User: The target is the lysozyme inhibitor LprI-like N-terminal domain-containing protein.

Target sequence: MLKFCFKLIVLSSLFCSTWLYAQTDADQQDEYNQCVDQTIKEMQLESINNMVVHSCSEQAKKIYEEKIVALIDQIRTQSEEYKQPERYQDILKSQRLWKAYVDQECSNAGSYIGSPMYSYCPMQKYAERVKQLEEYVN

Starting nanobody, numbered sequentially along the chain: EVQLVESGGGLVQPGGSLTLSCAASGSTLRFAIMAWYRQAPGKKRELVAGITSGGVTEYMDSVKGRFTISRDNAKNSVYLQMNSLRAEDTAVYYCAALLDTPSPTAYWGQGTLVTVSS

Computed backbone of the complex, before any changes:
């Protein structure tokens, strides 16, 4: 019955959409993954190691930190244009709370999960924060 | 025109020590991953030790506790202190640097021969 094939095709399409969404989230860490792949290739390593994780986490975090600074400045400028000084102050408060959370959580992860997390955890949190702040400027 | 020049290789008896040095010109090593590789006759080149710009180190299992990698950014240099040398450590040792300007690129030295022999 061709009706069953159509239902399976529709379910496959929904499953494909969910799969593509998961891949889109992974693309938000392109800076880290690209660094890892290139470092392994250029240094002729057989696999990732703590040296690669540390180096690539710090490089990617620096890029995300620069984006965060730019987004906060853009939020400041837009808040001035909209005559909404409280908007900028509220987002600055969330930024300070976020930074305090990241510092404590990533210290915990490094201490209790494993030492690569001292670098990897902050990098991931900064990548997530870029996405959150982008919502305010769009 | 990044150049890496190794020195400090030579002949040493088993149980002896050597310090290998690698000096760079044409770029700063301050932000580089630095590593030592070795290649014994008839074998593939293998990573011996590496160090990140932040000081995180990696060692191959057979050299842990005997070899120490370090860097001196002021002298634009990286070192390999080799202690308790064994015949199996006989190889040509190569310095390598991974620099990210404008993209990650590895640079290699010419090699320095270490011979451990009675």
């Amino acid at each position: 019955m061709l009706k069953f094939c159509f239902k399976l095709i529709v379910l496959s399409s929904l499953f494909c959409s969910t799969w593509l969404y998961a891949q889109t989230d992974a693309d938000q860490q392109d800076e880290y993954n690209q660094c890892v792949d290139q470092t392994i290739k250029e240094m002729q390593l057989e696999s990732i190691n703590n040296m690669v994780v540390h180096s690539c986490s710090e490089q990617a975090k620096k890029i995300y930190e620069e984006k965060i600074v730019a987004l906060i400045d853009q939020i400041r400028t837009q808040s001035e244009e909209y005559k909404q000084p409280e908007r900028y102050q509220d987002i600055l408060k969330s930024q300070r709370l976020w930074k305090a959370y990241v510092d404590q959580e990533c210290s915990n992860a490094g201490s209790y999960i494993g030492s690569p997390m001292y670098s990897y955890c902050p990098m991931q949190k900064y990548a997530e924060r870029v996405k959150q702040l982008e919502e305010y400027v769009n | 025109e990044v150049q890496l020049v190794e020195s400090g290789g030579g002949l040493v008896q088993p149980g002896g020590s050597l310090t290998l040095s690698c000096a760079a010109s044409g770029s700063t090593l301050r932000f580089a991953i630095m590593a030592w590789y070795r290649q014994a006759p008839g074998k593939k080149r293998e990573l011996v030790a590496g160090i990140t710009s932040g000081g995180v180190t990696e060692y191959m299992d057979s050299v842990k506790g005997r070899f120490t990698i370090s860097r001196d950014n002021a002298k634009n240099s990286v070192y390999l202190q080799m202690n308790s040398l064994r015949a199996e450590d006989t190889a040509v040792y190569y310095c390598a640097a991974l620099l990210d300007t404008p993209s990650p690129t590895a640079y290699w030295g010419q090699g320095t021969l270490v011979t451990v022999s009675s």

Advisor: All the structures and binding effects that follow are computed predictions, not laboratory measurements.

User: Is the variant with binder glutamate 58 to glutamine and alanine 106 to serine a stronger binder than its parent, the starting design?

Advisor: No, it is predicted to be weaker. In the parent, Glu58 in CDR2 rests against target Asn49 and hydrogen-bonds to the backbone of target Asn50, while Ala106 in CDR3 contacts target Glu42. The variant cannot be placed reliably, so the cause is unclear.

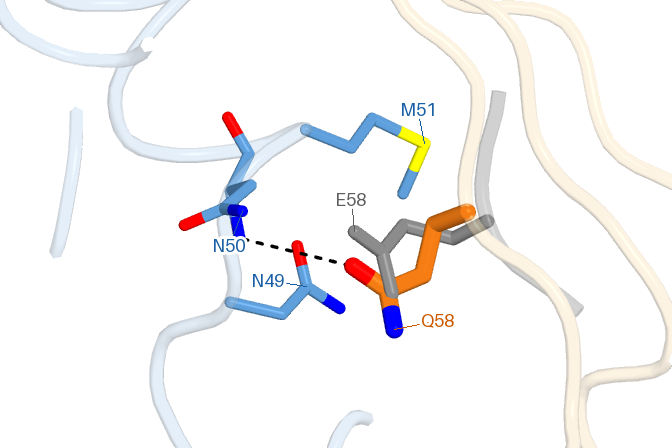
Glutamate 58 to glutamine, with the old side chain gray, the new one orange, and target Asn49, Asn50 and Met51 blue. These views use one predicted model apiece and draw its polar contacts as dashes; only those that persist from model to model count as bonds in the text.

User: Describe how the variant with threonine 52 to lysine and proline 104 to alanine binds compared with the parent.

Advisor: It is modelled to bind far more weakly. The parent's Thr52 in CDR2 lies against target Met51, and its Pro104 in CDR3 against target Gln38. A long, charged lysine may suit that methionine poorly, but the pose is uncertain and either edit could be responsible.

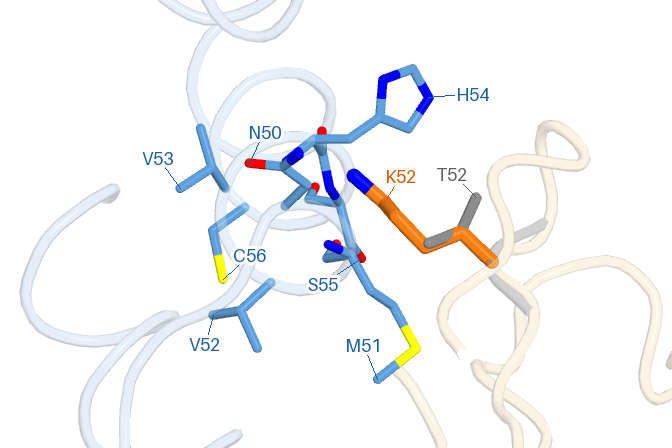
Threonine 52 to lysine, laid onto the parent's pose beside target Met51, His54 and Ser55.

User: Would glutamate 58 to histidine with aspartate 100 to threonine hurt the binder's grip?

Advisor: No, predicted binding holds steady, and the parent stays. Binder His58 still touches target Asn49 but lacks the hydrogen bond to target Asn50, while Thr100 in CDR3 makes fuller contact with target Gln59. Losses and gains may cancel.

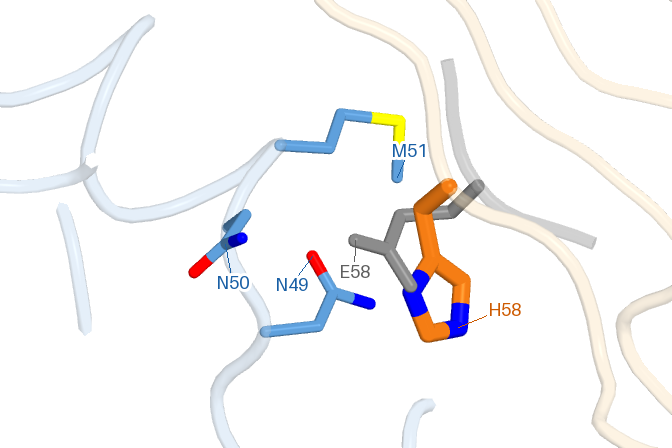
Glutamate 58 to histidine, with target Asn49, Asn50 and Met51.

User: Determine whether binding rises after aspartate 100 to glutamate and alanine 106 to proline.

Advisor: Yes, predicted binding rises, and this variant becomes the parent. Binder Glu100 hydrogen-bonds to target Ser55 and lies against target Gln59, which aspartate only grazes, so its extra carbon may supply useful reach. Binder Pro106 stays against target Glu42, although proline cannot donate alanine's backbone hydrogen bond. Either edit could account for the gain.

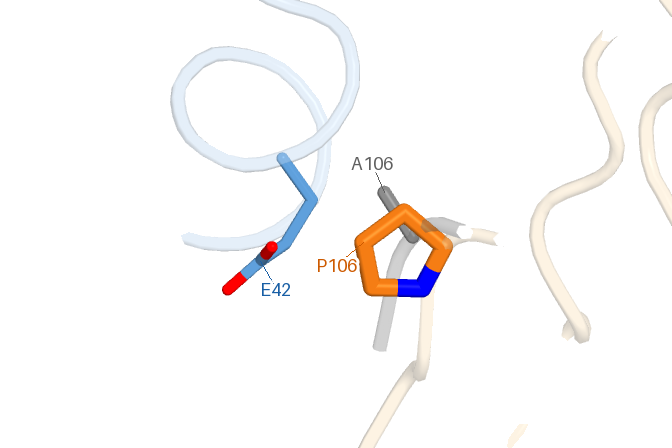
Alanine 106 to proline, with target Glu42.

User: How's binding affected by glutamate 100 to aspartate and threonine 101 to aspartate?

Advisor: Negatively, in the prediction. The binder's shorter Asp100 loses the hydrogen bond to target Ser55, and its residue 101 loses a backbone hydrogen bond to target Gln59. That fits the idea about reach without isolating it.

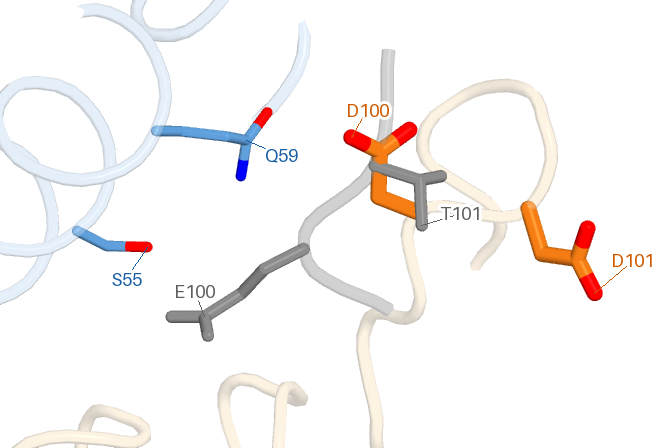
Glutamate 100 to aspartate and threonine 101 to aspartate, with target Ser55 and Gln59.

User: Should I expect leucine 99 to proline with threonine 105 to arginine to leave binding intact, or change it?

Advisor: Expect a change for the better, making this the new parent. Neither old CDR3 residue has a lasting target contact. Now the binder's Pro99 backbone hydrogen-bonds to target Ser55, and its Arg105 brushes target Glu42. The binder also repositions, with framework Tyr37 trading its hydrogen bond to the target's Met43 backbone for packing against target Met43 and Leu45. Proline may stiffen the loop in a useful shape, though the edits share the credit.

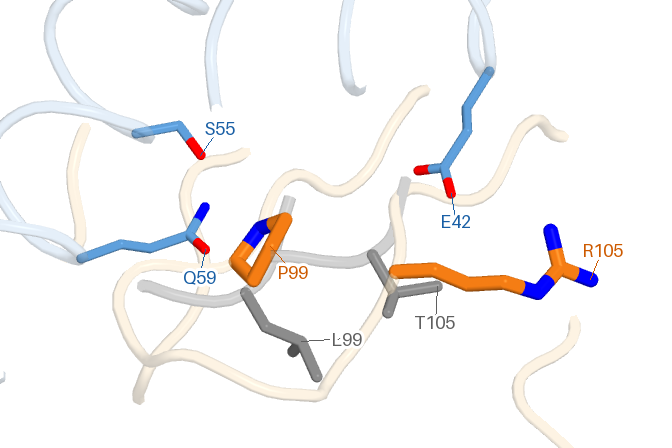
Leucine 99 to proline and threonine 105 to arginine, overlaid in the new pose with target Glu42, Ser55 and Gln59.

User: Is the variant with proline 102 to glutamine and proline 106 to histidine stronger than the parent?

Advisor: No, it is computed to be weaker. The parent's Pro102 rests on target Ile63, and its Pro106 on target Glu42 and Met43. Their replacements hydrogen-bond to target Glu31 and the target's Glu42 backbone, respectively, but the binder moves and its Tyr37 loses a hydrogen bond to target Asn49. The new polar contacts may not repay the loss of two rigid rings.

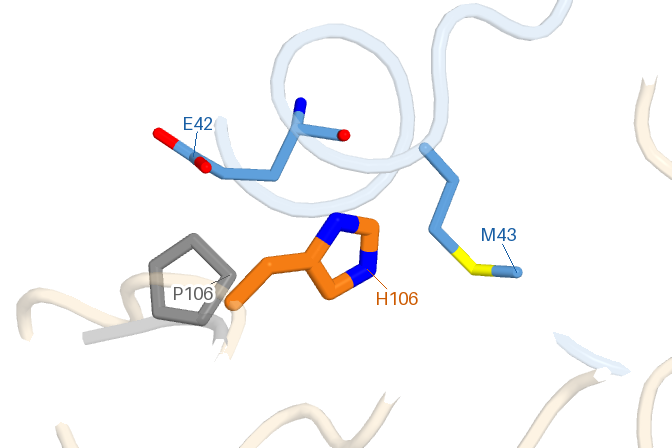
Proline 106 to histidine, overlaid in the new pose with target Glu42 and Met43.

User: Describe how glutamate 58 to arginine with leucine 98 to isoleucine compares with the parent.

Advisor: It is predicted to bind much more weakly. In the parent, binder Glu58 hydrogen-bonds to target Asn50, His54 and Ser115, while Leu98 in CDR3 nestles among target Met43, Met51, Val52 and Ser55. Reversing the charge or moving the side-chain branch could disrupt these sites, but there is no dependable pose to show which.

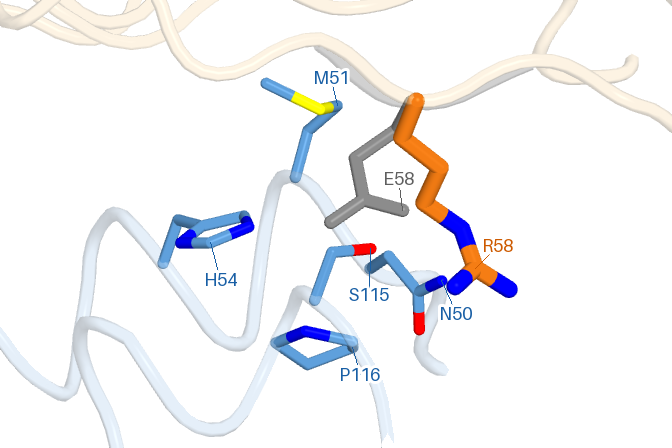
Glutamate 58 to arginine, laid onto the parent's pose beside target Asn50, His54 and Ser115.

User: Would threonine 52 to serine hurt the grip?

Advisor: No, binding is expected to hold steady, and the parent keeps threonine. Both side chains touch target His54, so the methyl group seems dispensable. Elsewhere, binder Ser53 gains a hydrogen bond to target Glu58, while binder Ile33 loses some packing.

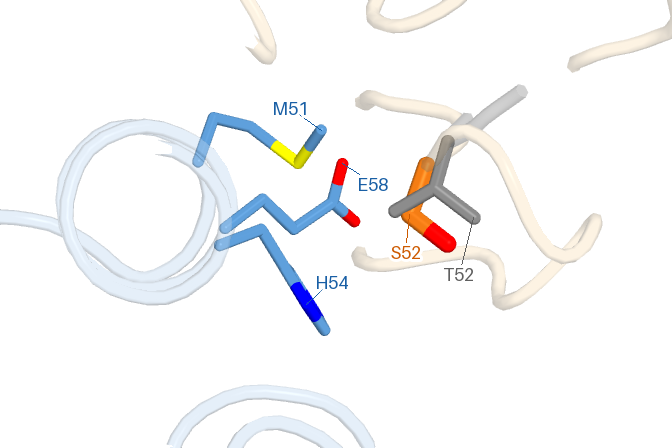
Threonine 52 to serine, with target Met51, His54 and Glu58.

User: Determine whether binding rises after leucine 98 to phenylalanine and glutamate 100 to arginine.

Advisor: No, predicted binding falls sharply. Binder Phe98 lies on target Glu42 and Met43, without leucine's contacts to target Met51, Val52 and Ser55. As the pose changes, binder residue 100 moves from target Glu58 to Gln59. The ring may be too bulky, but the arginine could also explain the loss.

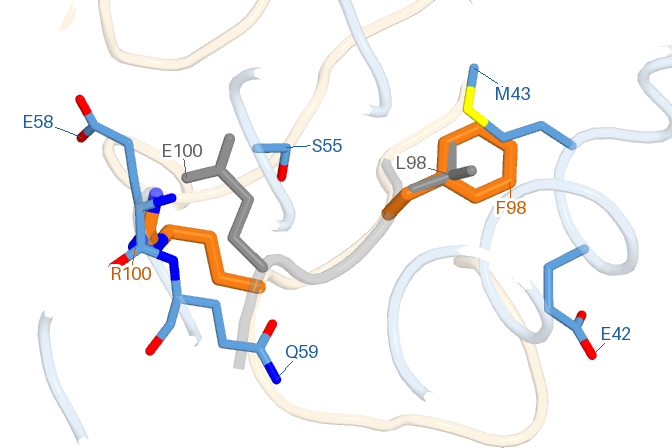
Leucine 98 to phenylalanine and glutamate 100 to arginine, overlaid in the new pose with target Glu42, Met43, Glu58 and Gln59.

User: How's binding affected by glutamate 100 to arginine alone?

Advisor: Very negatively, as modelled. Binder Glu100 sits against target Glu58, so a positive charge might look attractive. Yet arginine instead hydrogen-bonds to target Thr39, Ser55 and Gln59, and the binder's Ile33 and Tyr37 lose existing packing contacts. It seems to win its bonds at the expense of the wider fit.

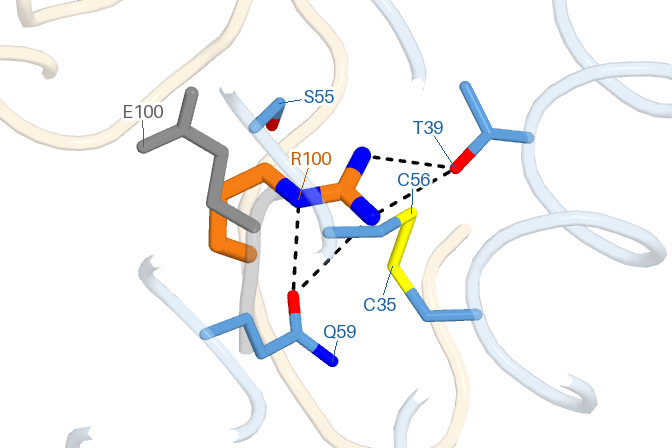
Glutamate 100 to arginine, overlaid in the new pose with target Thr39, Ser55 and Gln59.

User: Should I expect isoleucine 33 to phenylalanine to leave binding intact, or change it?

Advisor: Expect a large change for the worse. Ile33 in CDR1 fits against target Met51, His54 and Ser55, whereas phenylalanine meets target Thr39, Met43 and Met51. The binder moves and loses framework contacts with target Glu46 and Asn49, suggesting that the parent's pose has no room for the ring.

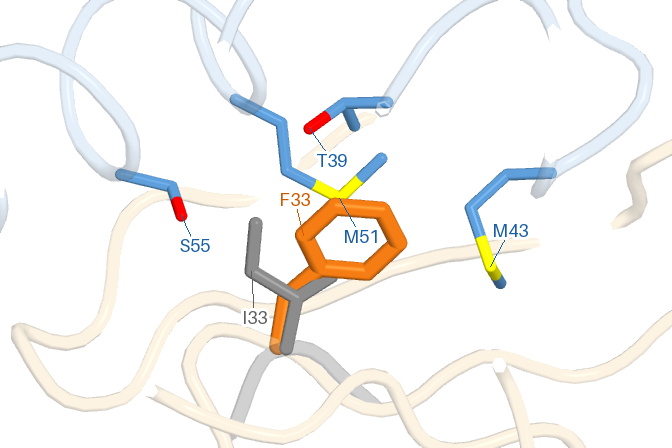
Isoleucine 33 to phenylalanine, overlaid in the new pose with target Thr39, Met43, Met51 and Ser55.

User: Is the glycine 50 to serine variant a stronger binder than the parent?

Advisor: No, it is predicted to be far weaker. Gly50 in CDR2 only skims target Met51, and serine lightly touches target Met43 too. Yet the binder is displaced, losing contacts with target Leu45, Asn49 and His54. Even a small polar side chain may be too much beside these methionines.

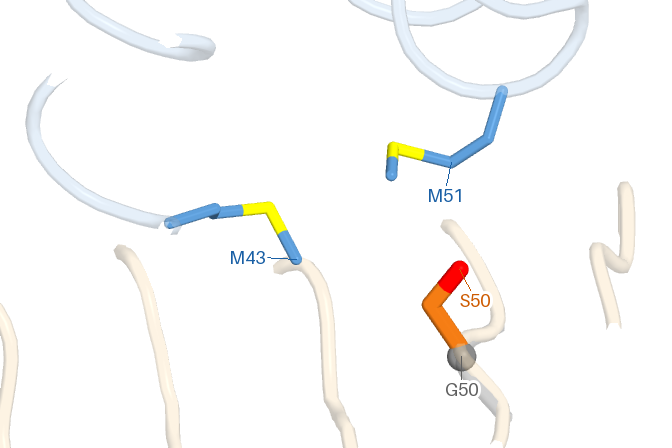
Glycine 50 to serine, overlaid in the new pose with target Met43 and Met51.

User: Describe how isoleucine 33 to valine with glutamate 100 to arginine compares with the parent.

Advisor: Its computed binding is far weaker. No trustworthy pose shows what becomes of the parent's contacts with target Met51, His54, Ser55 and Glu58. Since the arginine is damaging alone, this says little about valine.

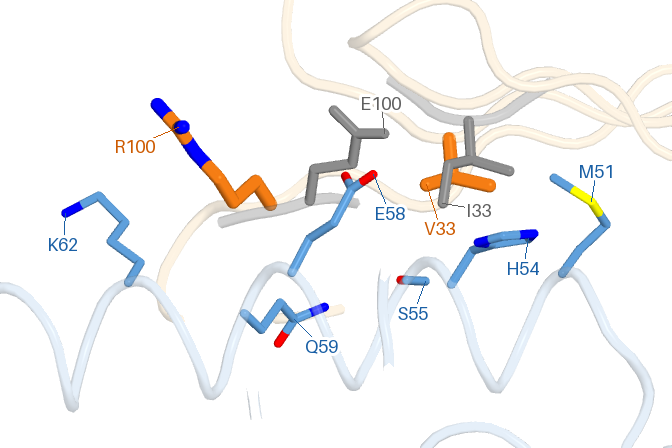
Isoleucine 33 to valine and glutamate 100 to arginine, with target Met51, His54, Ser55 and Glu58.

User: Would proline 99 to arginine hurt the grip?

Advisor: Yes, it is predicted to weaken binding. The backbone hydrogen bond to target Ser55 disappears, arginine finds no stable partner, and the binder shifts. Leucine also lacks a steady contact here, which suggests that proline helps by shaping the backbone.

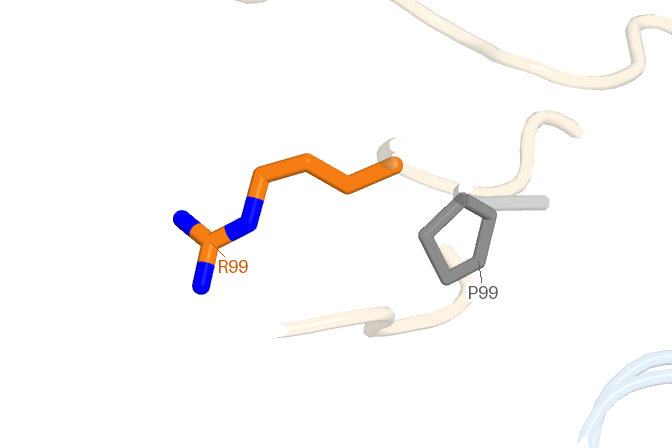
Proline 99 to arginine, overlaid in the new pose with no target residue close enough to draw.

User: Determine whether binding rises after proline 104 to arginine.

Advisor: Yes, modelled binding rises, and this variant becomes the parent. Neither residue at this CDR3 position touches the target consistently, so the contacts do not explain the gain.

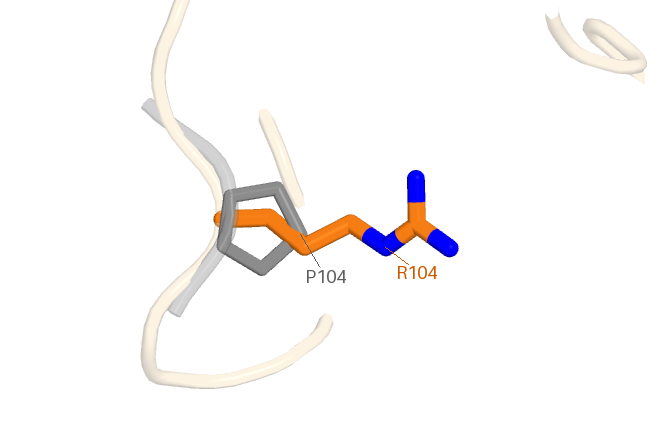
Proline 104 to arginine, with no target residue close enough to draw.

User: How's binding affected by isoleucine 33 to phenylalanine in this parent?

Advisor: Very negatively, according to the prediction. The ring again trades target His54 and Ser55 for Thr39 and Met43, and the displaced framework loses contacts with target Glu46 and Asn49. The apparent size limit persists with binder Arg104 present.

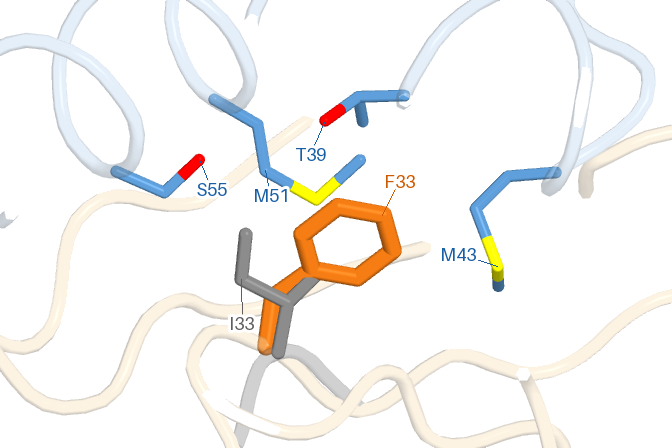
Isoleucine 33 to phenylalanine, overlaid in the new pose with target Thr39, Met43, Met51 and Ser55.

User: Should I expect leucine 98 to isoleucine with glutamate 100 to aspartate to leave binding intact, or change it?

Advisor: Expect it to become much worse. Of leucine's contacts, binder Ile98 keeps only target Met43. Binder Asp100 forms a salt bridge with target Lys62, but binder Pro99 loses its backbone hydrogen bonds to target Ser55 and Gln59. The charge pair apparently cannot offset a poorer loop fit, though neither edit can be blamed alone.

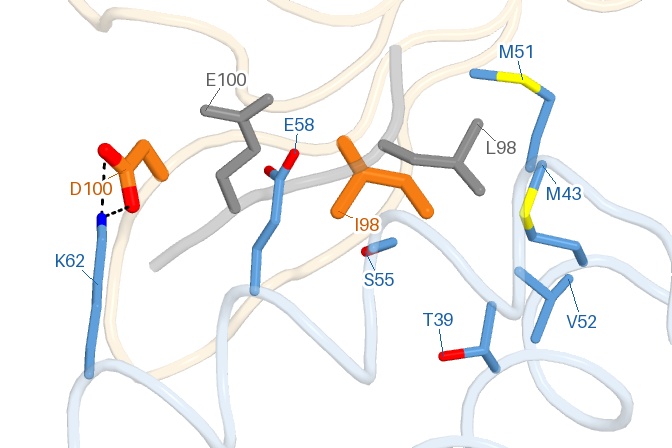
Leucine 98 to isoleucine and glutamate 100 to aspartate, with target Met43, Met51, Ser55 and Lys62.

User: Which design is best overall?

Advisor: The best carries leucine 99 to proline, aspartate 100 to glutamate, proline 104 to arginine, threonine 105 to arginine and alanine 106 to proline, all in CDR3. It is predicted to bind far better than the starting design, with a confidently modelled interface.

Its sequence: EVQLVESGGGLVQPGGSLTLSCAASGSTLRFAIMAWYRQAPGKKRELVAGITSGGVTEYMDSVKGRFTISRDNAKNSVYLQMNSLRAEDTAVYYCAALPETPSRRPYWGQGTLVTVSS

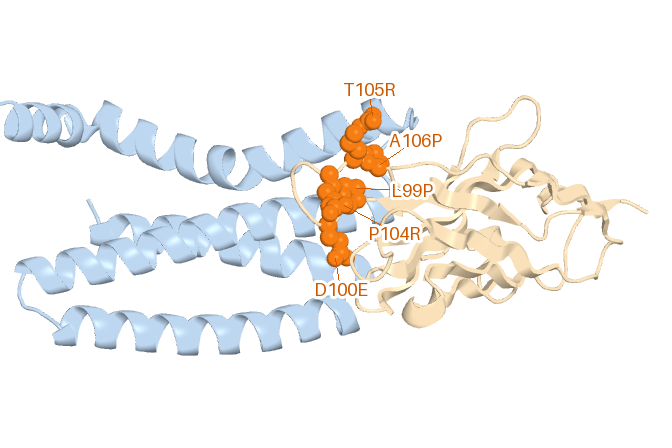
The final complex, with the target pale blue, the binder pale orange and side chains that differ from the start as orange spheres.

User: What does this target want from a binder?

Advisor: The predictions favor a close hydrophobic fit around target Met43 and Met51, with aliphatic Ile33 and Leu98 on the binder and no side chain at its position 50. Framework Tyr37, Leu47 and Trp108 extend that surface toward target Leu45 and Asn49, while binder Glu58 supplies a carboxylate for hydrogen bonds to target Asn50, His54 and Ser115.

In CDR3, they favor prolines at 99, 102 and 106 against the target's helices, glutamate at 100, and arginines at 104 and 105. Binder Arg105 forms a salt bridge with target Glu42 in the final model, while the benefit of Arg104 remains unexplained.

They argue against phenylalanine at binder position 33, serine at 50, and arginine at 99 or 100. Replacing binder Leu98 also looks risky, though that evidence comes only from paired edits. Many weaker variants regain the starting hydrogen bond between binder Tyr37 and the target's Met43 backbone, so avoid buying a new contact at the cost of the overall pose.